The target was an HTH marR-type domain-containing protein.

Its sequence was: MSGCCGEEHFGALVGQTFRVIRRAMDARIAAEVTPELTGVRGMLLGEIVRANKENRDVYQRDVEHWMQIRRSSVTAVLQAMEQDGFITRCSVERDARLKRLNATAKGVAYHERIRLSIDNFERELQRGVEPERQAVARAVLEQILANAHSLAGETRPASESTAAENG

The starting minibinder was: MDEIEQKFIYYIEVFQTVKRYTKNEEHRERAKELAEASTKILNEYQDAKDENGGKPTPDLAERIKKLEVLNDGFTDARMGEVLRVYRG

All the structures, and every shift in binding, came from prediction rather than measurement.

When the first variant changed binder Thr17 to Tyr, Glu33 to Val and Leu83 to Tyr, predicted binding improved. On helix 1, Tyr17 lay against target Trp66, which threonine had only grazed. On helix 3, Tyr83 kept leucine's contact with target Met25, while position 33 made no lasting contact. No single change could take the credit, and all three entered the template, the best design so far.

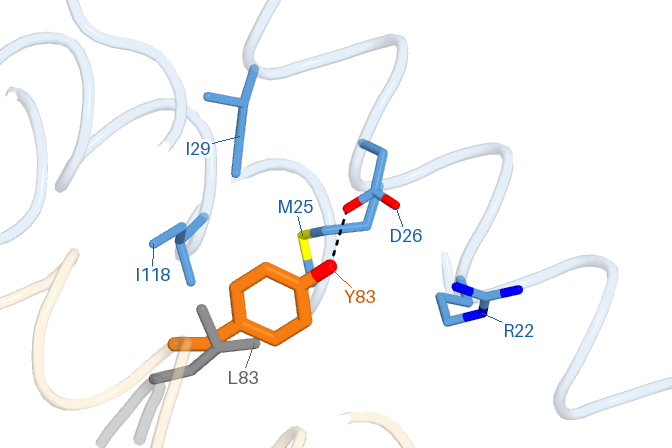
Leu83 to Tyr is shown near target Met25 and Asp26, with the old side chain gray, the new one orange and target residues blue. Here and below, any dashes link polar atoms that lie close in one sampled model; the text follows the consensus of the predictions, so the two can differ.

After binder Arg20 to Asp and Tyr86 to Phe, computed affinity fell below the template's. Asp20 hydrogen-bonded to target Trp66 instead of resting against it. Phe86 still met target Met43, Ile114 and Ile118 but, lacking a hydroxyl, lost the hydrogen bond to the Gly39 backbone. Either change might have been responsible, and neither was kept.

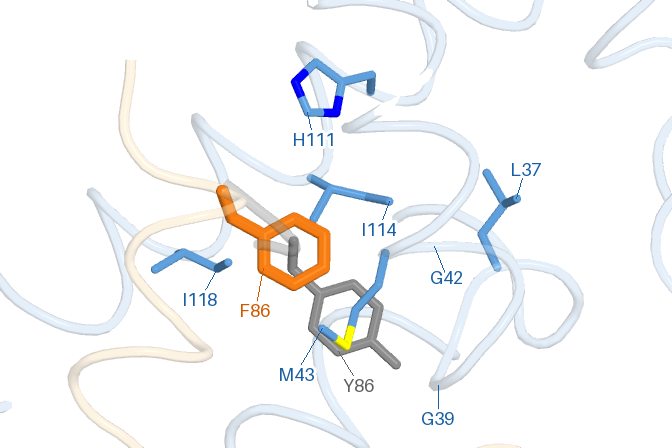
Tyr86 to Phe is shown with target Gly39, Met43, Ile114 and Ile118.

The variant with Tyr10 to Ala, Glu26 to Asp and Asp47 to Glu showed reduced predicted binding. Alanine gave up most of the ring's packing over target Gly39, Val40 and Met43, and Asp26 hardly reached the target. Glu47 kept its charge but lost the salt bridge to target Arg70, which also parted from binder Asn43.

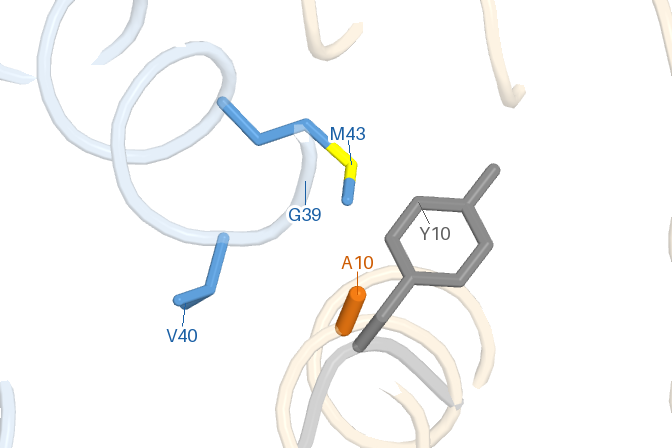
Tyr10 to Ala is shown with target Gly39, Val40 and Met43.

When His27 to Phe and Asp47 to Glu were introduced into the template, modelled binding weakened sharply. Phe27 found a new contact at target His149, but binder positions 43 and 47 again lost their hold on target Arg70. The repetition suggested that glutamate was too long for this spot, though it did not explain the larger drop.

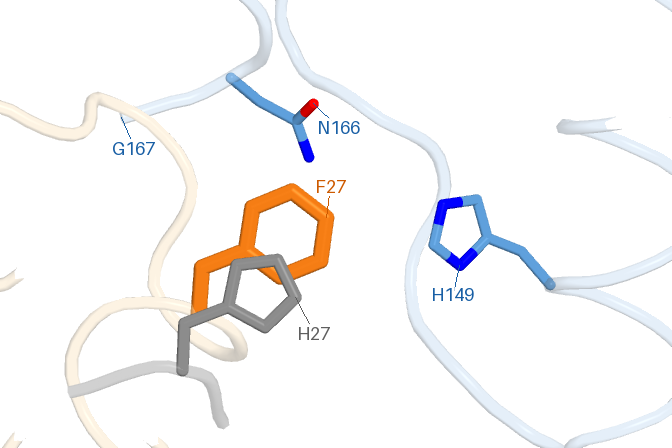
His27 to Phe is shown near target His149.

After binder Gln16 to His and Asp47 to Asn, the predicted loss in affinity was large. His16 added hydrogen bonds to the backbone of target Trp66 and Met67, while neutral Asn47 replaced the salt bridge to target Arg70 with a hydrogen bond. Binder Tyr10 and Glu13 slipped off target Val40 and Met67, respectively, so disturbed packing may have contributed.

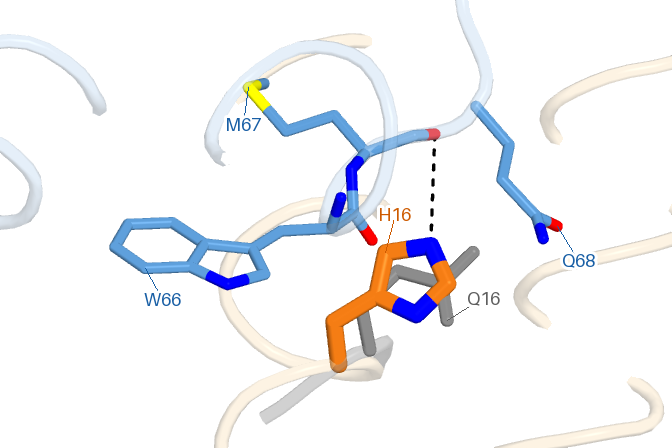
Gln16 to His is shown with target Trp66, Met67 and Gln68.

The variant with Ile9 to Phe and Ala77 to Gly showed greatly reduced binding in the prediction, and could not be placed reliably on the target. Binder Ile9 had nestled against target Val40 and Ile69, where a rigid ring may not fit. Binder Ala77 had no stable contact, but glycine could have loosened helix 3.

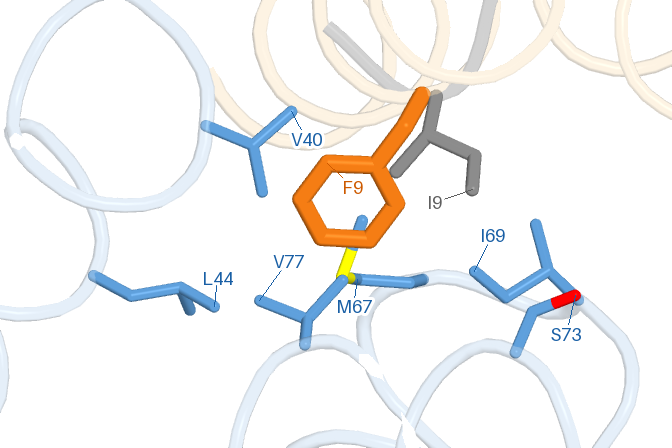
Ile9 to Phe is overlaid on the template's pose, near target Val40 and Ile69.

When Gln16 to Leu, Tyr17 to Phe and Gln46 to Asp were tried on the template, computed binding became far weaker. The old residues had touched target Trp66, Met67, Arg70 and Ser73. Losing the hydrogen bond from binder Gln46 to target Ser73 was one possible cost, but the new complex was too uncertain to tell.

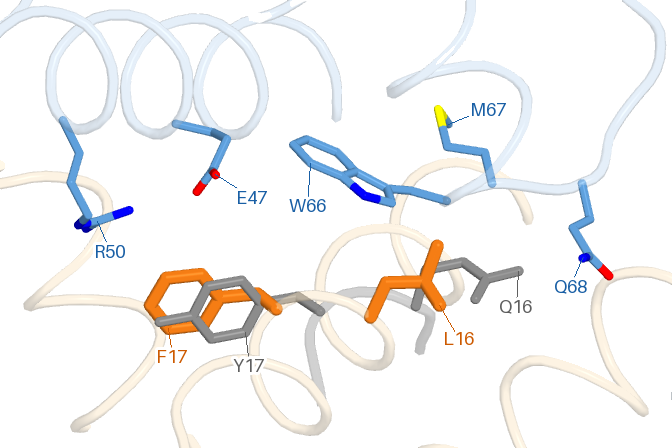
Gln16 to Leu and Tyr17 to Phe are shown near target Trp66 and Met67.

After Arg20 to Phe, His27 to Leu and Arg30 to Tyr, the binder was expected to lose much of its affinity. Of the old residues, only Arg20 had steadily touched the target, at Trp66. Making these polar positions greasier may have unsettled the binder, but there was no trustworthy arrangement from which to read contacts.

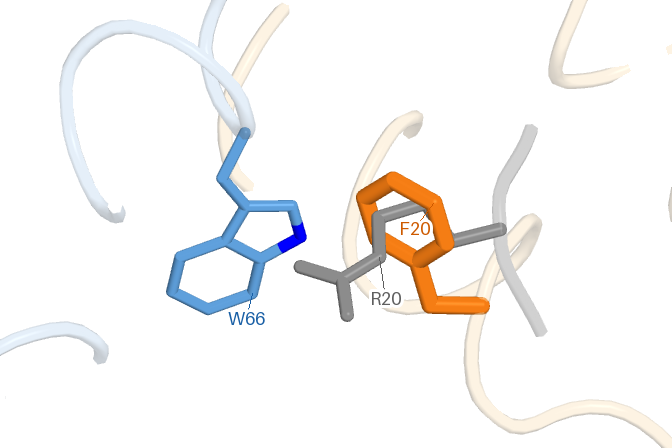
Arg20 to Phe is shown with target Trp66.

The variant with Glu13 to Ala and Val14 to Phe showed essentially unchanged predicted binding, and the template stayed. Glutamate had reached target Val40, Met43, Leu44 and Met67; alanine reached only Met43, which binder Phe14 merely brushed. Removing a charge from that nonpolar patch perhaps offset the lost packing.

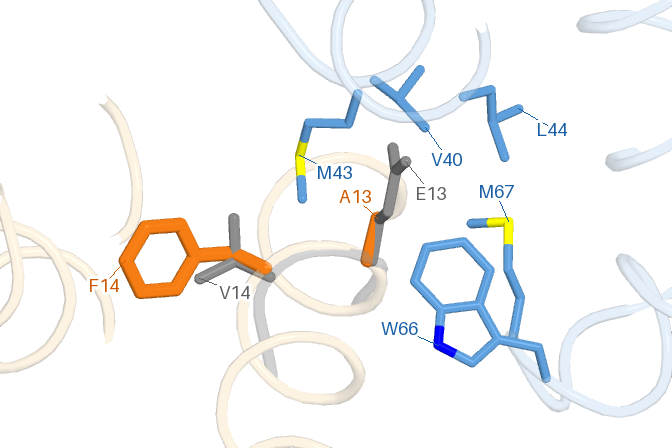
Glu13 to Ala and Val14 to Phe are shown with target Val40, Met43 and Leu44.

When binder Glu13 to Leu and Thr39 to Ile were introduced, modelled binding improved. Leu13 covered the same patch without a charge and also reached target Trp66. On helix 2, Ile39 settled against target Gln68, which threonine had scarcely met. Better nonpolar packing was a plausible reason, and this variant became the template.

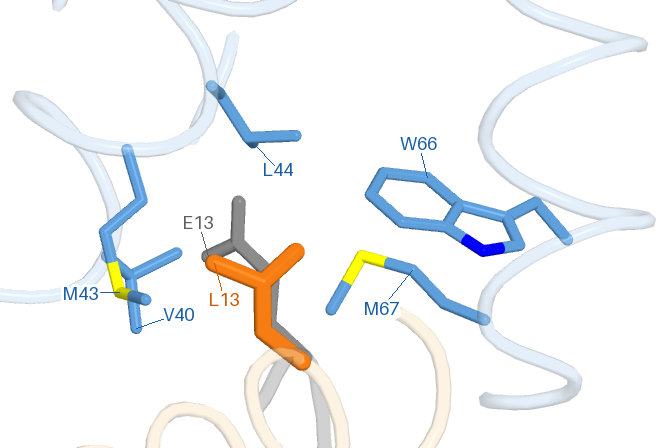
Glu13 to Leu is shown among target Val40, Met43, Leu44, Trp66 and Met67.

After binder Gln16 to Arg and Asp47 to Asn, predicted affinity was on a par with the template's, and neither change was kept. Arg16 preserved hydrogen bonding to the backbone of target Trp66 and reached Gln68. Asn47 again hydrogen-bonded to target Arg70, so losing that salt bridge seemed tolerable in this combination.

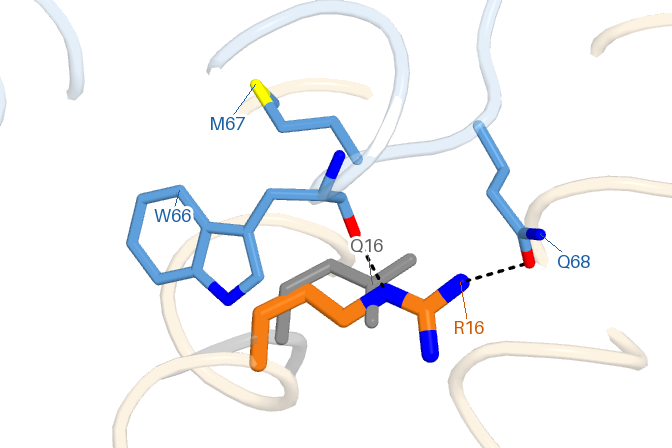
Gln16 to Arg is shown with target Trp66, Met67 and Gln68.

The variant with Ile9 to Met and Gln16 to Ile showed reduced computed binding. Met9 stretched to target Met67 and Val77, but binder Leu13 lost touch with target Trp66 and Met67, and Ile16 made no hydrogen bonds to their backbone. Crowding, the missing polar group, or both may have outweighed the extra reach.

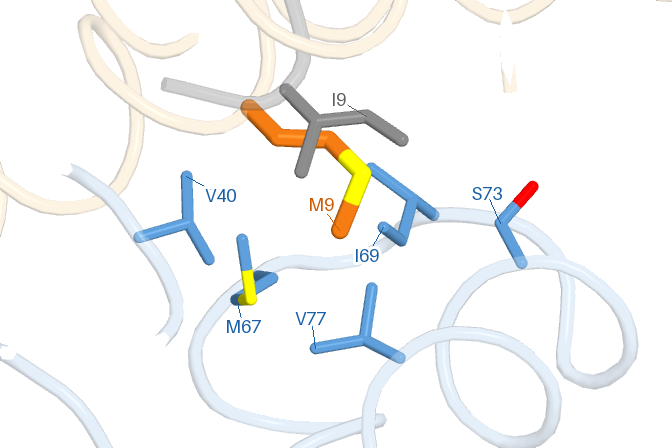
Ile9 to Met is shown with target Val40, Met67, Ile69 and Val77.

When Ile39 to Tyr and Met79 to Gln were made in the template, predicted binding weakened. Tyr39 extended its contact from target Gln68 to Ile69, while Gln79 kept target Phe18 but let go of Arg22. A polar amide may have been a poor substitute for methionine there, although the bulky ring could also have been at fault.

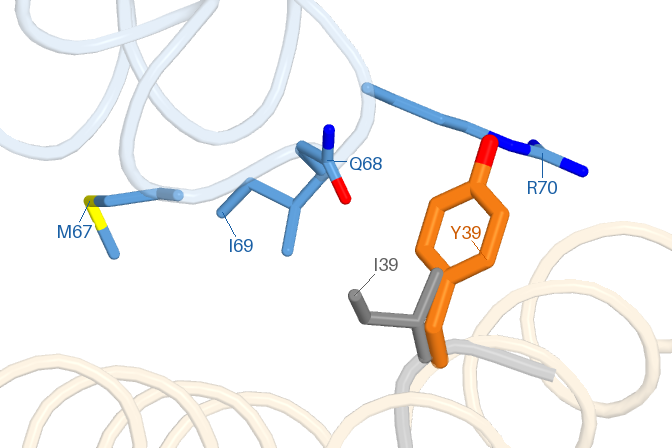
Ile39 to Tyr is shown with target Gln68 and Ile69.

After binder Ile39 to Met and Asp76 to Lys, modelled affinity dropped. Met39 still leaned on target Gln68. Lys76, however, gave up aspartate's contact with target Phe18 and its salt bridge to Arg22. Setting a positive charge beside that arginine looked the likelier cost, though it was not tested alone.

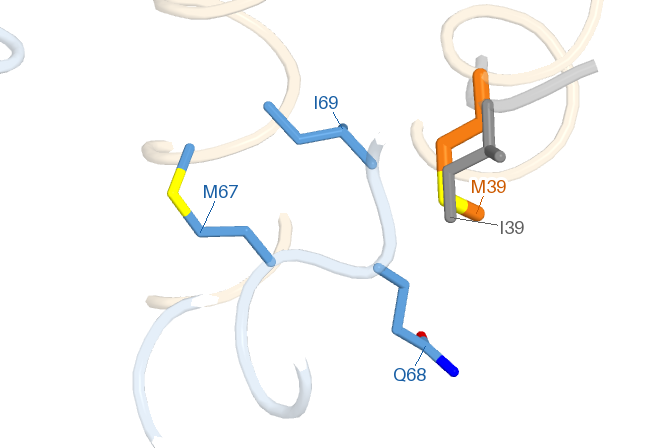
Ile39 to Met is shown with target Met67, Gln68 and Ile69.

The variant with Tyr17 to Thr and Arg87 to Phe showed improved predicted binding and became the template. Binder Arg87 had paired with target Asp119 but sat near the like charge of target Arg115. Phe87 instead lay against target His111, Ile114, Arg115 and Ile118, a surface that apparently suited a neutral ring. The restored Thr17 only skimmed target Trp66, suggesting that tyrosine had been dispensable.

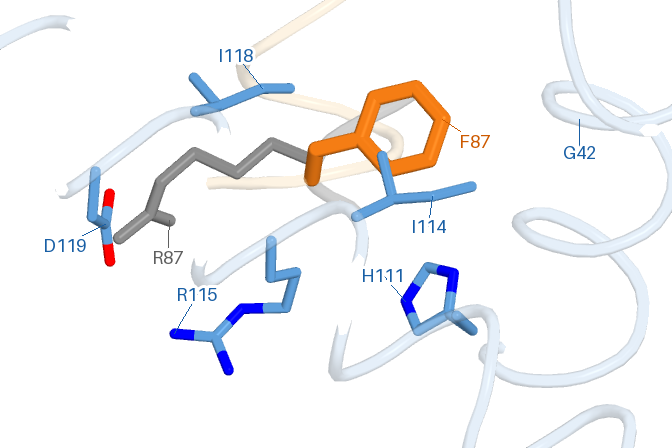
Arg87 to Phe is shown with target His111, Ile114, Arg115 and Ile118.

When binder Tyr10 to Leu and Leu42 to Met were introduced, computed binding hardly moved, and the template stood. Leu10 covered target Gly39, Val40 and Met43 as tyrosine had, suggesting that nonpolar bulk was enough. Met42 had a looser hold than leucine on target Ile69, perhaps balanced by new packing of binder helix 3 on target Met43.

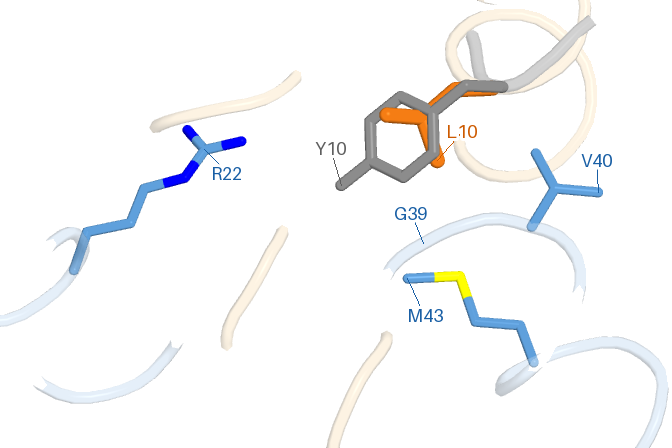
Tyr10 to Leu is shown with target Gly39, Val40 and Met43.

After binder Gln6 to Tyr, Lys19 to Arg and Arg20 to Leu, predicted affinity stayed about level, and the changes were not adopted. Tyr6 sat more closely on target Val40, Arg19 made no lasting contact, and Leu20 lost a salt bridge to target Glu47 and most of the contact with Trp66. The gains and losses may have cancelled.

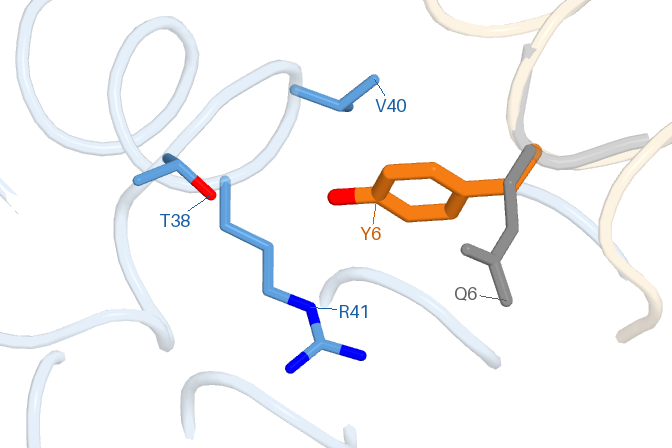
Gln6 to Tyr is shown with target Thr38, Val40 and Arg41.

The best design overall, predicted to bind far better than the start, carried Glu13 to Leu, Glu33 to Val, Thr39 to Ile, Leu83 to Tyr and Arg87 to Phe.

Its sequence was: MDEIEQKFIYYILVFQTVKRYTKNEEHRERAKVLAEASIKILNEYQDAKDENGGKPTPDLAERIKKLEVLNDGFTDARMGEVYRVYFG

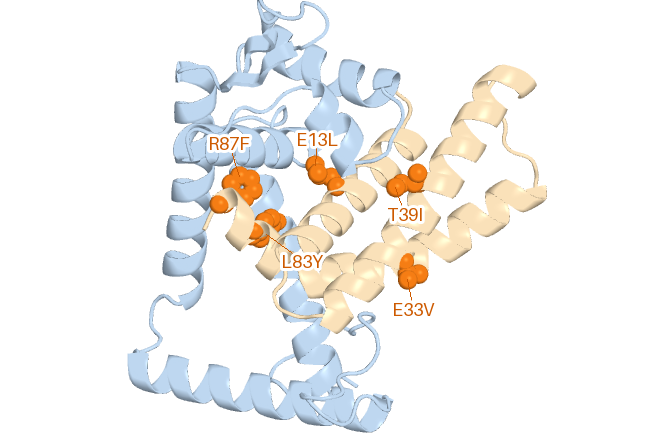
The final complex is shown with the target pale blue, the binder pale orange and side chains that differ from the start as orange spheres.

Because the changes always came in groups, the lessons for single positions remained inferences. The predictions favored a nonpolar face on binder helix 1, with Ile9, Leu13 and either tyrosine or leucine at position 10 covering the patch around target Val40, Met43, Met67 and Ile69. Beside it, they favored a hydrogen-bonding glutamine or arginine at binder position 16, facing the backbone of target Trp66.

On binder helix 2, they favored Ile39 against target Gln68, with polar Asn43 and Gln46 and the short, acidic Asp47 around target Arg70. On helix 3, they favored acidic Asp76 opposite target Arg22, followed by aromatic rings: Tyr83 on target Met25, Tyr86 on target Met43, and Phe87 on target Ile114 and Ile118.

The predictions went against combinations that put alanine at binder position 10, phenylalanine or methionine at 9, histidine or an aliphatic residue at 16, tyrosine or methionine at 39, glutamate at 47 or lysine at 76. Overall, they favored well-fitted, uncharged side chains on the target's nonpolar patches, and polar or acidic partners for its Arg22 and Arg70.